Client: My target is a HigA2-like helix-turn-helix domain-containing protein from Cyanobacteriota, possibly just one domain of it. The site is a mostly helical surface with adjoining loops, and the binder is an antibody Fv.

Target: MTQEPVFEESSGNVFADLGLEDASELFMRGKIGIQVLRLLSQRNLKQREISELLGIPQPEVSHLMKGEFQRFSEGKLLIFLKRLDTEINLHLRPRHASGQSAETVISL

Starting design: VH: QVQLVQSGAEVKKPGASVKVSCKAFGYNFTGYIIHWVRQAPGQGLEWVGWIYPKDGQTNYAQKFQGRVTMTRDTSISTAYMELSRLRSDDTAVYYCARLSFYRLAFDIWGQGTMVTVSS VL: DIQMTQSPSSVSASVGDRVTIACRASESTDGFVNWYQQRPGKAPQLLIYAAVILHSGVPSRFSGSGSGTDFTLTINSLQPEDFATYYCQQFGFPSTTFGGGTKLEIK

Computed backbone of the complex, before any changes:
């Protein structure tokens, strides 16, 4: 019997729920999106094959491959990472904690 | 066309301050972080810091904390870097560069501003 | 902060040669390593981002590879316009770091 938490359907804006800064939010969104692109480029797939792998229509694949990550929610980008067999780790620290680098860290 | 155009060369004495401007053309200025990078003559690239024009948030390399101030004027799409208490080893070309969130890399660079600090 | 150690500091090569430039991070990265080309008297230009992705308009003779701490820029069949200085960059938030550069000179 597994007791894994359900992670399949996020609200699509997990960074807003964590209170991230505008600049840090953009960095994390870009980081997730570029990791998706990098993993896809390693597989040398045609757009139709990417469409099947990620479960999105080819026009959306075209936007993704152009790096237009603003068209995709953070939750959707995380689902793409899951379909690319990527483990996702979320590390949370208080913003006002000692050390002055209290940012949420996502390890990919 | 997308470009960053910087202010002209500056000659300063030790102890003075310099303010370099970086004007953006051809894209939505508030949508992209601007980084500043310097290069001393014959040397490599050294990161100075960044500013996010949307809200004015900044972050500076530790080496420049307390001496650098980055600001912007969104009405004229211009970022500024001011470096105070200048020393001779601040002599460098200062570049502004746009961060592409789609690449997490600097995809557009200004032409550079030579700042010479001599007595 | 992560330090980026770039090697060699300079290399001499002939047109048509294959050249490899290495960049090592002081600690493991997420693979956000970029490569820039700087011609004399010019601003740097982006070549490769995310270690392996060729920037738009960059010739296919350039390629990037690596992960973790070790990254490589390869130039196949050097052309006269490729004689320049090359920089790696570890991109991160809130800070970023450049390697020391590799000057590629004509032999």
């Amino acid at each position: 019997m597994t007791q894994e938490p359900v992670f399949e359907e996020s609200s699509g804006n997990v960074f807003a729920d964590l209170g991230l800064e505008d600049a840090s939010e953009l960095f994390m969104r870009g980081k997730i999106g570029i990791q998706v692109l990098r993993l896809l480029s390693q597989r040398n797939l045609k757009q139709r094959e990417i469409s099947e792998l990620l479960g999105i229509p080819q026009p959306e694949v075209s936007h993704l491959m152009k790096g237009e990550f603003q068209r995709f929610s953070e939750g959707k980008l995380l689902i793409f990472l899951k379909r690319l067999d990527t483990e996702i780790n979320l590390h949370l620290r208080p913003r006002h904690a000692s050390g002055q680098s209290a940012e949420t860290v996502i390890s990919l | 066309q997308v470009q960053l155009v910087q202010s002209g060369a500056e000659v300063k004495k030790p102890g003075a301050s310099v303010k370099v401007s970086c004007k953006a053309f051809g894209y939505n200025f508030t949508g992209y972080i601007i980084h500043w990078v310097r290069q001393a003559p014959g040397q490599g690239l050294e990161w100075v810091g960044w500013i996010y024009p949307k809200d004015g948030q900044t972050n500076y390399a530790q080496k420049f904390q307390g001496r650098v101030t980055m600001t912007r004027d969104t009405s004229i799409s211009t970022a500024y870097m001011e470096l105070s208490r200048l020393r001779s080893d601040d002599t460098a070309v200062y570049y502004c560069a746009r961060l592409s969130f789609y690449r997490l890399a600097f995809d557009i660079w200004g032409q550079g501003t030579m700042v010479t600090v001599s007595s | 902060d992560i330090q980026m150690t770039q090697s060699p500091s300079s290399v001499s090569a002939s047109v048509g040669d294959r050249v490899t430039i290495a960049c090592r991070a002081s600690e493991s990265t997420d693979g956000f390593v970029n490569w820039y080309q700087q011609r004399p008297g010019k601003a740097p230009q982006l070549l490769i981002y995310a270690a392996v992705i060729l920037h738009s308009g960059v010739p296919s003779r350039f390629s990037g590879s690596g992960s973790g701490t070790d990254f490589t820029l390869t130039i196949n069949s050097l052309q006269p316009e490729d004689f320049a200085t090359y920089y790696c960059q570890q991109f991160g938030f809130p800070s970023t770091t450049f390697g020391g550069g590799t000057k590629l000179e004509i032999k």

Consultant: The structures and binding effects are all predictions, so they may be mistaken. Numbering is sequential along each chain rather than by an antibody scheme. Binder residues carry VH or VL, and the rest are the target's.

At the start, VH I33, W50 and Y52 gather around target A23. VH L104, VL F91 and VL F93 meet target F27, while VL F32 lies against target K31 and I34. This design is our reference until a variant beats it.

Client: Does the variant with VH W50S and VL F91Y bind less or more avidly than the reference?

Consultant: About equally, by prediction, so neither change is kept. In CDR-H2, serine gives up the tryptophan's contact with A23. In CDR-L3, tyrosine rests against F27 as phenylalanine did. VL D30 also stops packing against K31. The tryptophan seems dispensable, although the two changes could be offsetting each other.

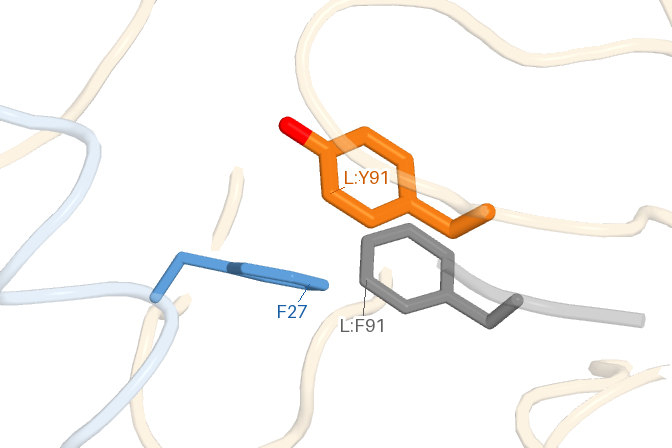
VL F91Y beside target F27, with the old side chain gray, the new one orange and target residues blue. In every panel, a dashed line is a polar contact in that particular model; only those that persist from model to model count as bonds in the text.

Client: Say whether VL A50W with VL F91Y hurts or helps binding.

Consultant: It is predicted to hurt. VL A50, in CDR-L2, only grazes I34 and R38, and VL F91 sits against F27. The variant cannot be placed reliably, so its contacts are unknown. Since VL F91Y was tolerated in the previous pair, I suspect the tryptophan is too large for the space beside the helix.

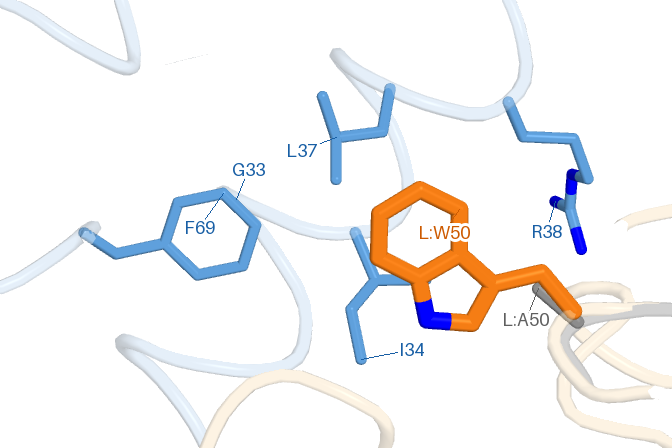
VL A50W laid onto the reference pose, with target G33, I34, L37, R38 and F69.

Client: Is the binder improved by VH Y52R with VH K54S?

Consultant: It appears not; predicted binding is far worse. In CDR-H2, VH Y52 covers D22, A23 and L26, whereas VH K54 has no steady partner. No dependable arrangement emerges for the variant. Arginine might seem suited to acidic D22, but it probably replaces the flat ring poorly against alanine and leucine. The pairing leaves the blame uncertain.

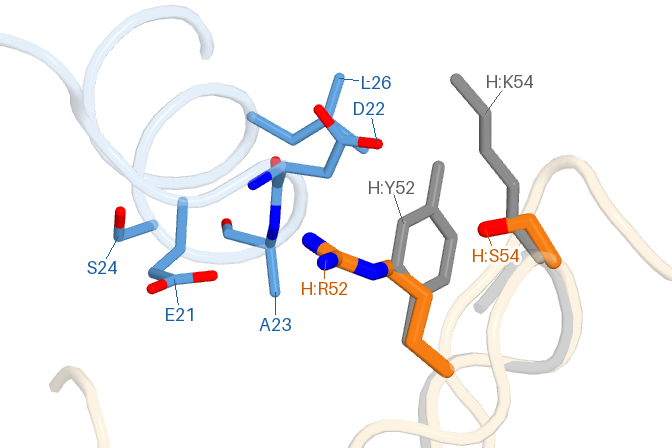
VH Y52R and K54S laid onto the reference pose, with target E21, D22, A23, S24 and L26.

Client: With VH Q57W and VH F101M, is binding weaker or stronger?

Consultant: Far weaker, as modelled. VH Q57 in CDR-H2 only brushes A23, and VH F101 in CDR-H3 leans on L26. Where the new side chains would sit is unclear. Tryptophan may crowd the edge of the site, or flexible methionine may support L26 less well than a rigid ring.

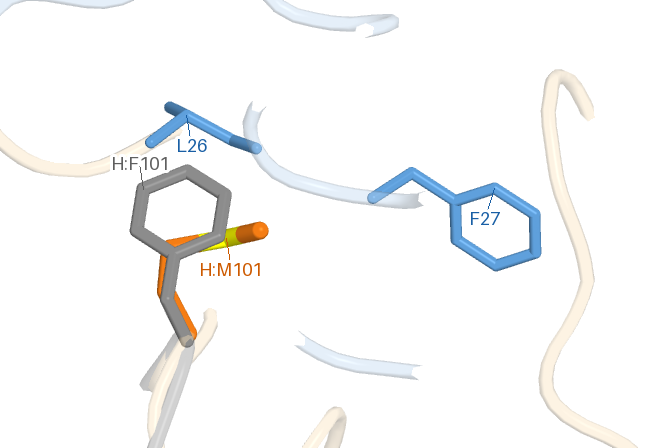
VH F101M with target L26 and F27.

Client: Does VH L104T hurt or help?

Consultant: It hurts predicted binding. This CDR-H3 leucine nestles among F27, G30, K31 and I34, where the glycine leaves a hollow on the helix face. With threonine, the complex has no convincing fit. A shorter, more polar side chain probably leaves that greasy hollow underfilled.

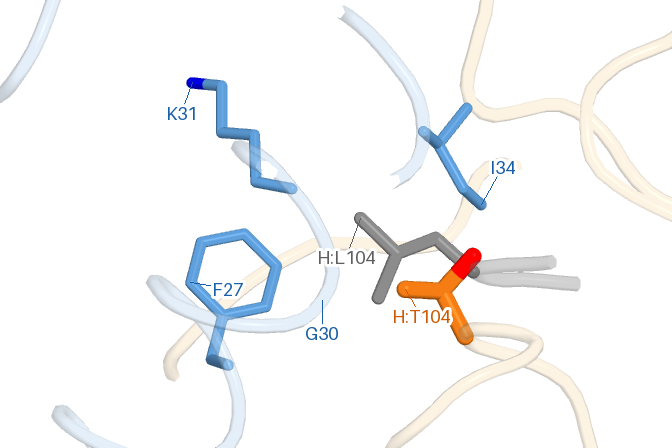
VH L104T with target F27, G30, K31 and I34.

Client: Do VH W50I and VH Y102L improve the binder?

Consultant: It appears not; computed binding worsens. The changes remove the tryptophan against A23 and a CDR-H3 tyrosine that lies along G67, E68 and Q70, hydrogen-bonding to Q70. The variant's placement is too uncertain to show what the aliphatic replacements do, or which is responsible.

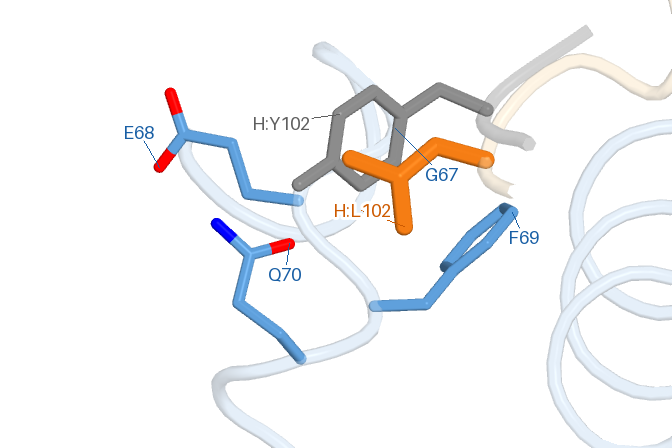
VH Y102L with target G67, E68, F69 and Q70.

Client: Would the VH L104F variant bind less or more avidly?

Consultant: Less avidly, the prediction says. Leucine fits against F27, G30, K31 and I34, but phenylalanine yields no trustworthy pose. Threonine also lost here, so I infer that the hollow selects for size and shape as well as hydrophobicity.

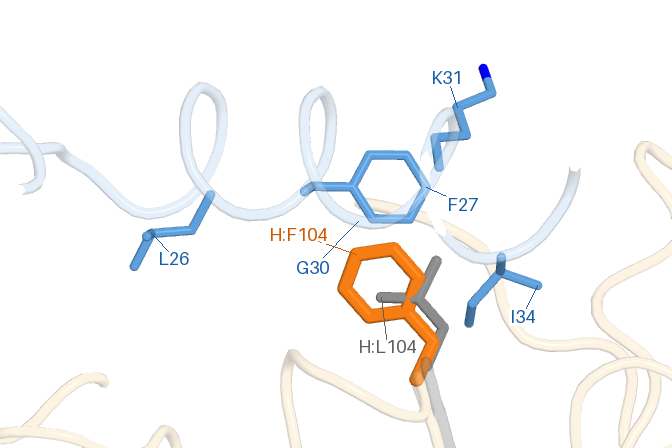
VH L104F with target L26, F27, G30, K31 and I34.

Client: Tell me whether VH Y102G hurts or helps.

Consultant: It helps greatly in the prediction, and this variant becomes the reference. The tyrosine's packing along G67, E68 and Q70 disappears, as does its hydrogen bond, and glycine merely skims I34, G67 and F69. Those contacts don't explain the gain. Perhaps removing the side chain relieves crowding, or glycine lets CDR-H3 bend more comfortably. Either would fit the earlier loss with leucine, though that variant had a second change.

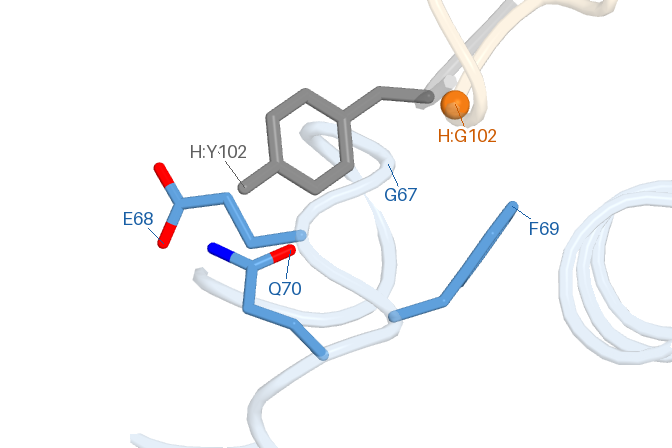
VH Y102G with target G67, E68, F69 and Q70.

Client: Is this reference improved by VL I53Y?

Consultant: It appears not; modelled binding worsens. In this reference the CDR-L2 isoleucine touches R38, and so does the tyrosine. The differences lie elsewhere: VH F101 loses contact with F27, and although VH K54 gains a salt bridge to D22, VH D55 comes close to that same negative charge. The larger ring may shift the Fv into a less favorable position.

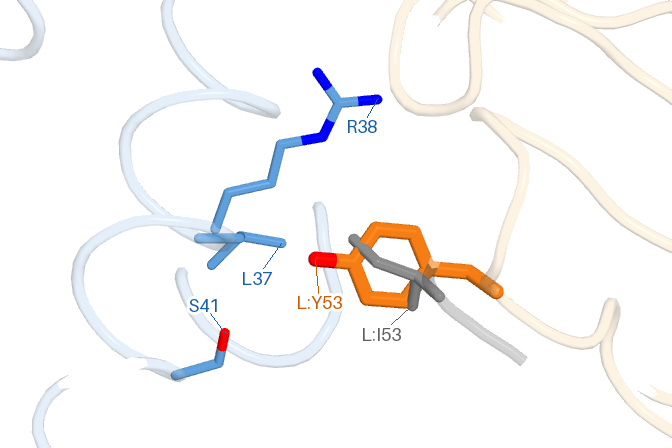
VL I53Y with target L37, R38 and S41.

Client: Does VH Y52F with VL F32Y give looser or tighter binding?

Consultant: Tighter, by prediction, and both changes join the reference. VH F52 still covers D22, A23 and L26, so those contacts need no hydroxyl. In CDR-L1, VL Y32 keeps K31 and I34, adds packing against Q35, and hydrogen-bonds to Q35 and the K31 backbone. Framework residue VL Y49 also reaches I34.

In exchange, VH I33 leaves A23, and VL D30 loses its salt bridge with K31 and a backbone hydrogen bond with R38. The new tyrosine's bonds are a plausible source of the gain, but neither change is seen alone.

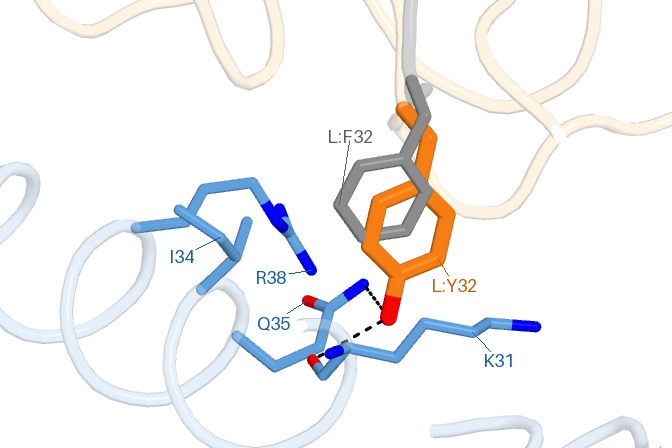
VL F32Y with target K31, I34, Q35 and R38.

Client: Does VH F101I help or hurt binding?

Consultant: It is expected to hurt. Phenylalanine spans L26 and F27 in this reference, while isoleucine reaches only L26. VH I33 regains A23 and VL D30 regains its backbone bond with R38, apparently without making up the loss. The ring's reach and shape seem to matter, which also fits the earlier pair containing methionine.

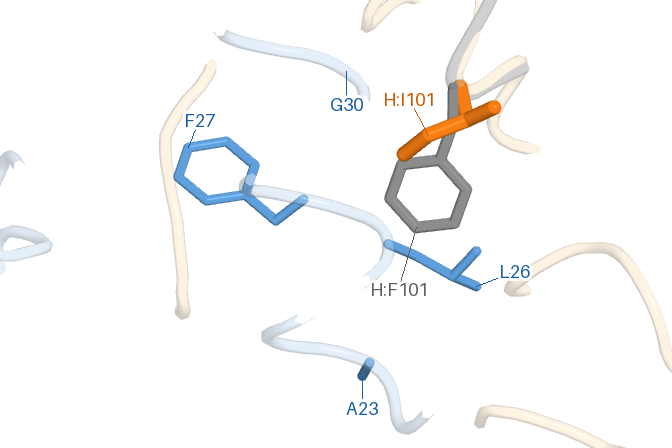
VH F101I with target A23, L26, F27 and G30.

Client: Is the binder improved by VL D30E with VL P94H?

Consultant: It appears not; predicted binding is about the same, and the reference stands. Either acid in CDR-L1 makes a backbone hydrogen bond with Q35, which need not depend on side-chain length. In CDR-L3, proline hardly reaches S101 and E103, whereas histidine packs against S101 and bonds to its backbone. That added contact brings no evident benefit.

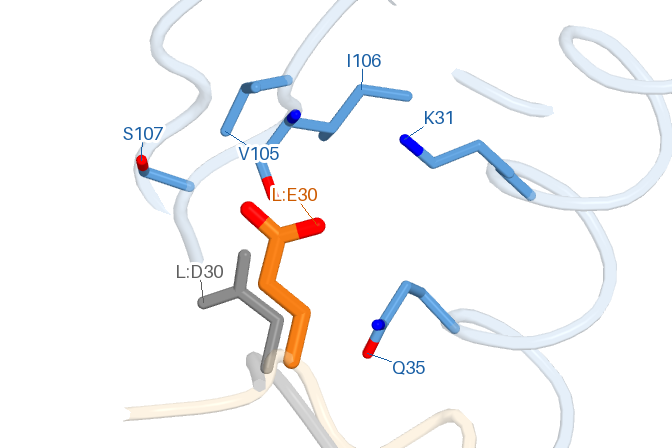
VL D30E with target K31, Q35, V105, I106 and S107.

Client: May I ask whether the VL F93Y variant binds less or more avidly?

Consultant: About equally, as computed, so phenylalanine stays. Both rings at this CDR-L3 position lie across A23, S24 and F27. The ring seems to do the work, and the hydroxyl finds no steady partner.

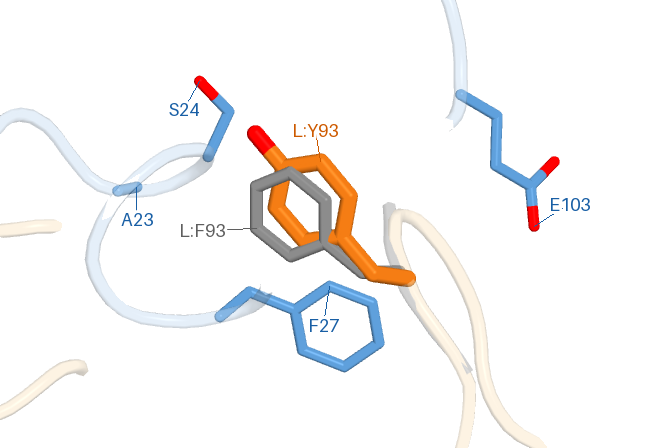
VL F93Y with target A23, S24, F27 and E103.

Client: Say whether VH K54N hurts or helps.

Consultant: Neither, in the prediction, and lysine stays. It has no lasting target contact in this reference, and asparagine only brushes loop residues G19 and E21. This edge of CDR-H2 seems to contribute little either way.

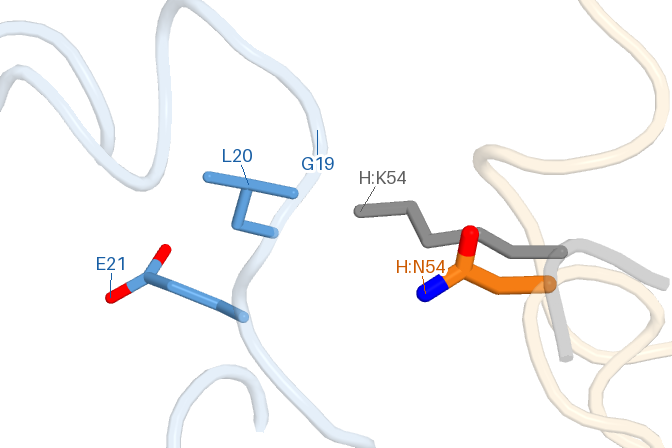
VH K54N with target G19, L20 and E21.

Client: Do VL I53L and VL F91M improve the binder?

Consultant: It appears so; predicted binding improves, and both are kept. At VL 53, isoleucine contacts L37 in this reference, while leucine lies against R38. At VL 91, methionine preserves the contact with F27. Nearby, VH L99 now meets F27 too, and VH I33 returns to A23. A flexible methionine may let the chains close around F27, or leucine may sit better along the helix. The credit belongs to the pair.

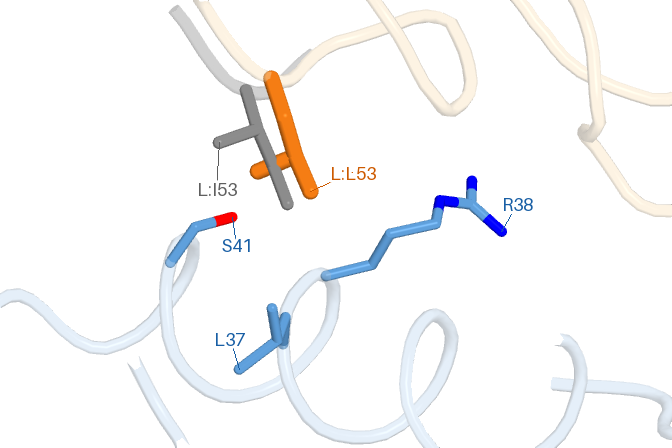
VL I53L with target L37, R38 and S41.

Client: Which design is best overall?

Consultant: The one carrying VH Y52F and Y102G with VL F32Y, I53L and F91M. It is predicted to bind far better than the start, with a confidently modelled interface.

Its sequence: VH: QVQLVQSGAEVKKPGASVKVSCKAFGYNFTGYIIHWVRQAPGQGLEWVGWIFPKDGQTNYAQKFQGRVTMTRDTSISTAYMELSRLRSDDTAVYYCARLSFGRLAFDIWGQGTMVTVSS VL: DIQMTQSPSSVSASVGDRVTIACRASESTDGYVNWYQQRPGKAPQLLIYAAVLLHSGVPSRFSGSGSGTDFTLTINSLQPEDFATYYCQQMGFPSTTFGGGTKLEIK

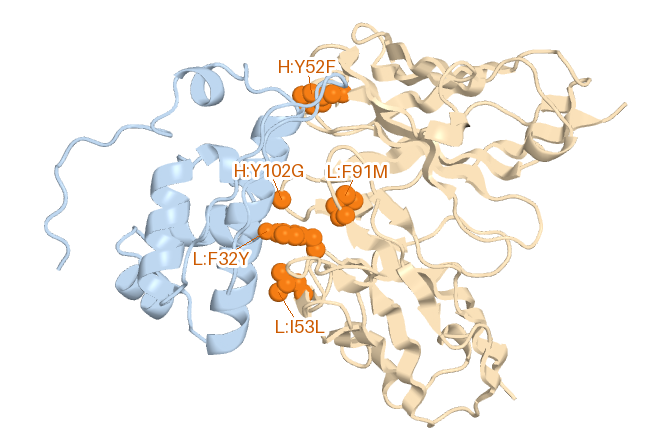
The whole final complex, with the target pale blue, the binder pale orange and side chains that differ from the start as orange spheres.

Client: What does this target want from a binder?

Consultant: The predictions favor closely fitted hydrophobic cover along the helix from A23 to I34, especially around F27. That means leucine at VH 104, phenylalanine at VH 101, and an aromatic ring at VH 52 and VL 93. They strongly favor glycine at VH 102, facing the region around G67. On the evidence of paired changes, they also favor tyrosine at VL 32 to bond with Q35 and the K31 backbone, methionine at VL 91 against F27, and leucine at VL 53 beside R38.

They argue against threonine or phenylalanine at VH 104, isoleucine at VH 101 and tyrosine at VL 53. Less certainly, they disfavor tryptophan at VL 50 and arginine at VH 52. Extra polar contacts at the rim show little predicted value, so the fit against the helix comes first.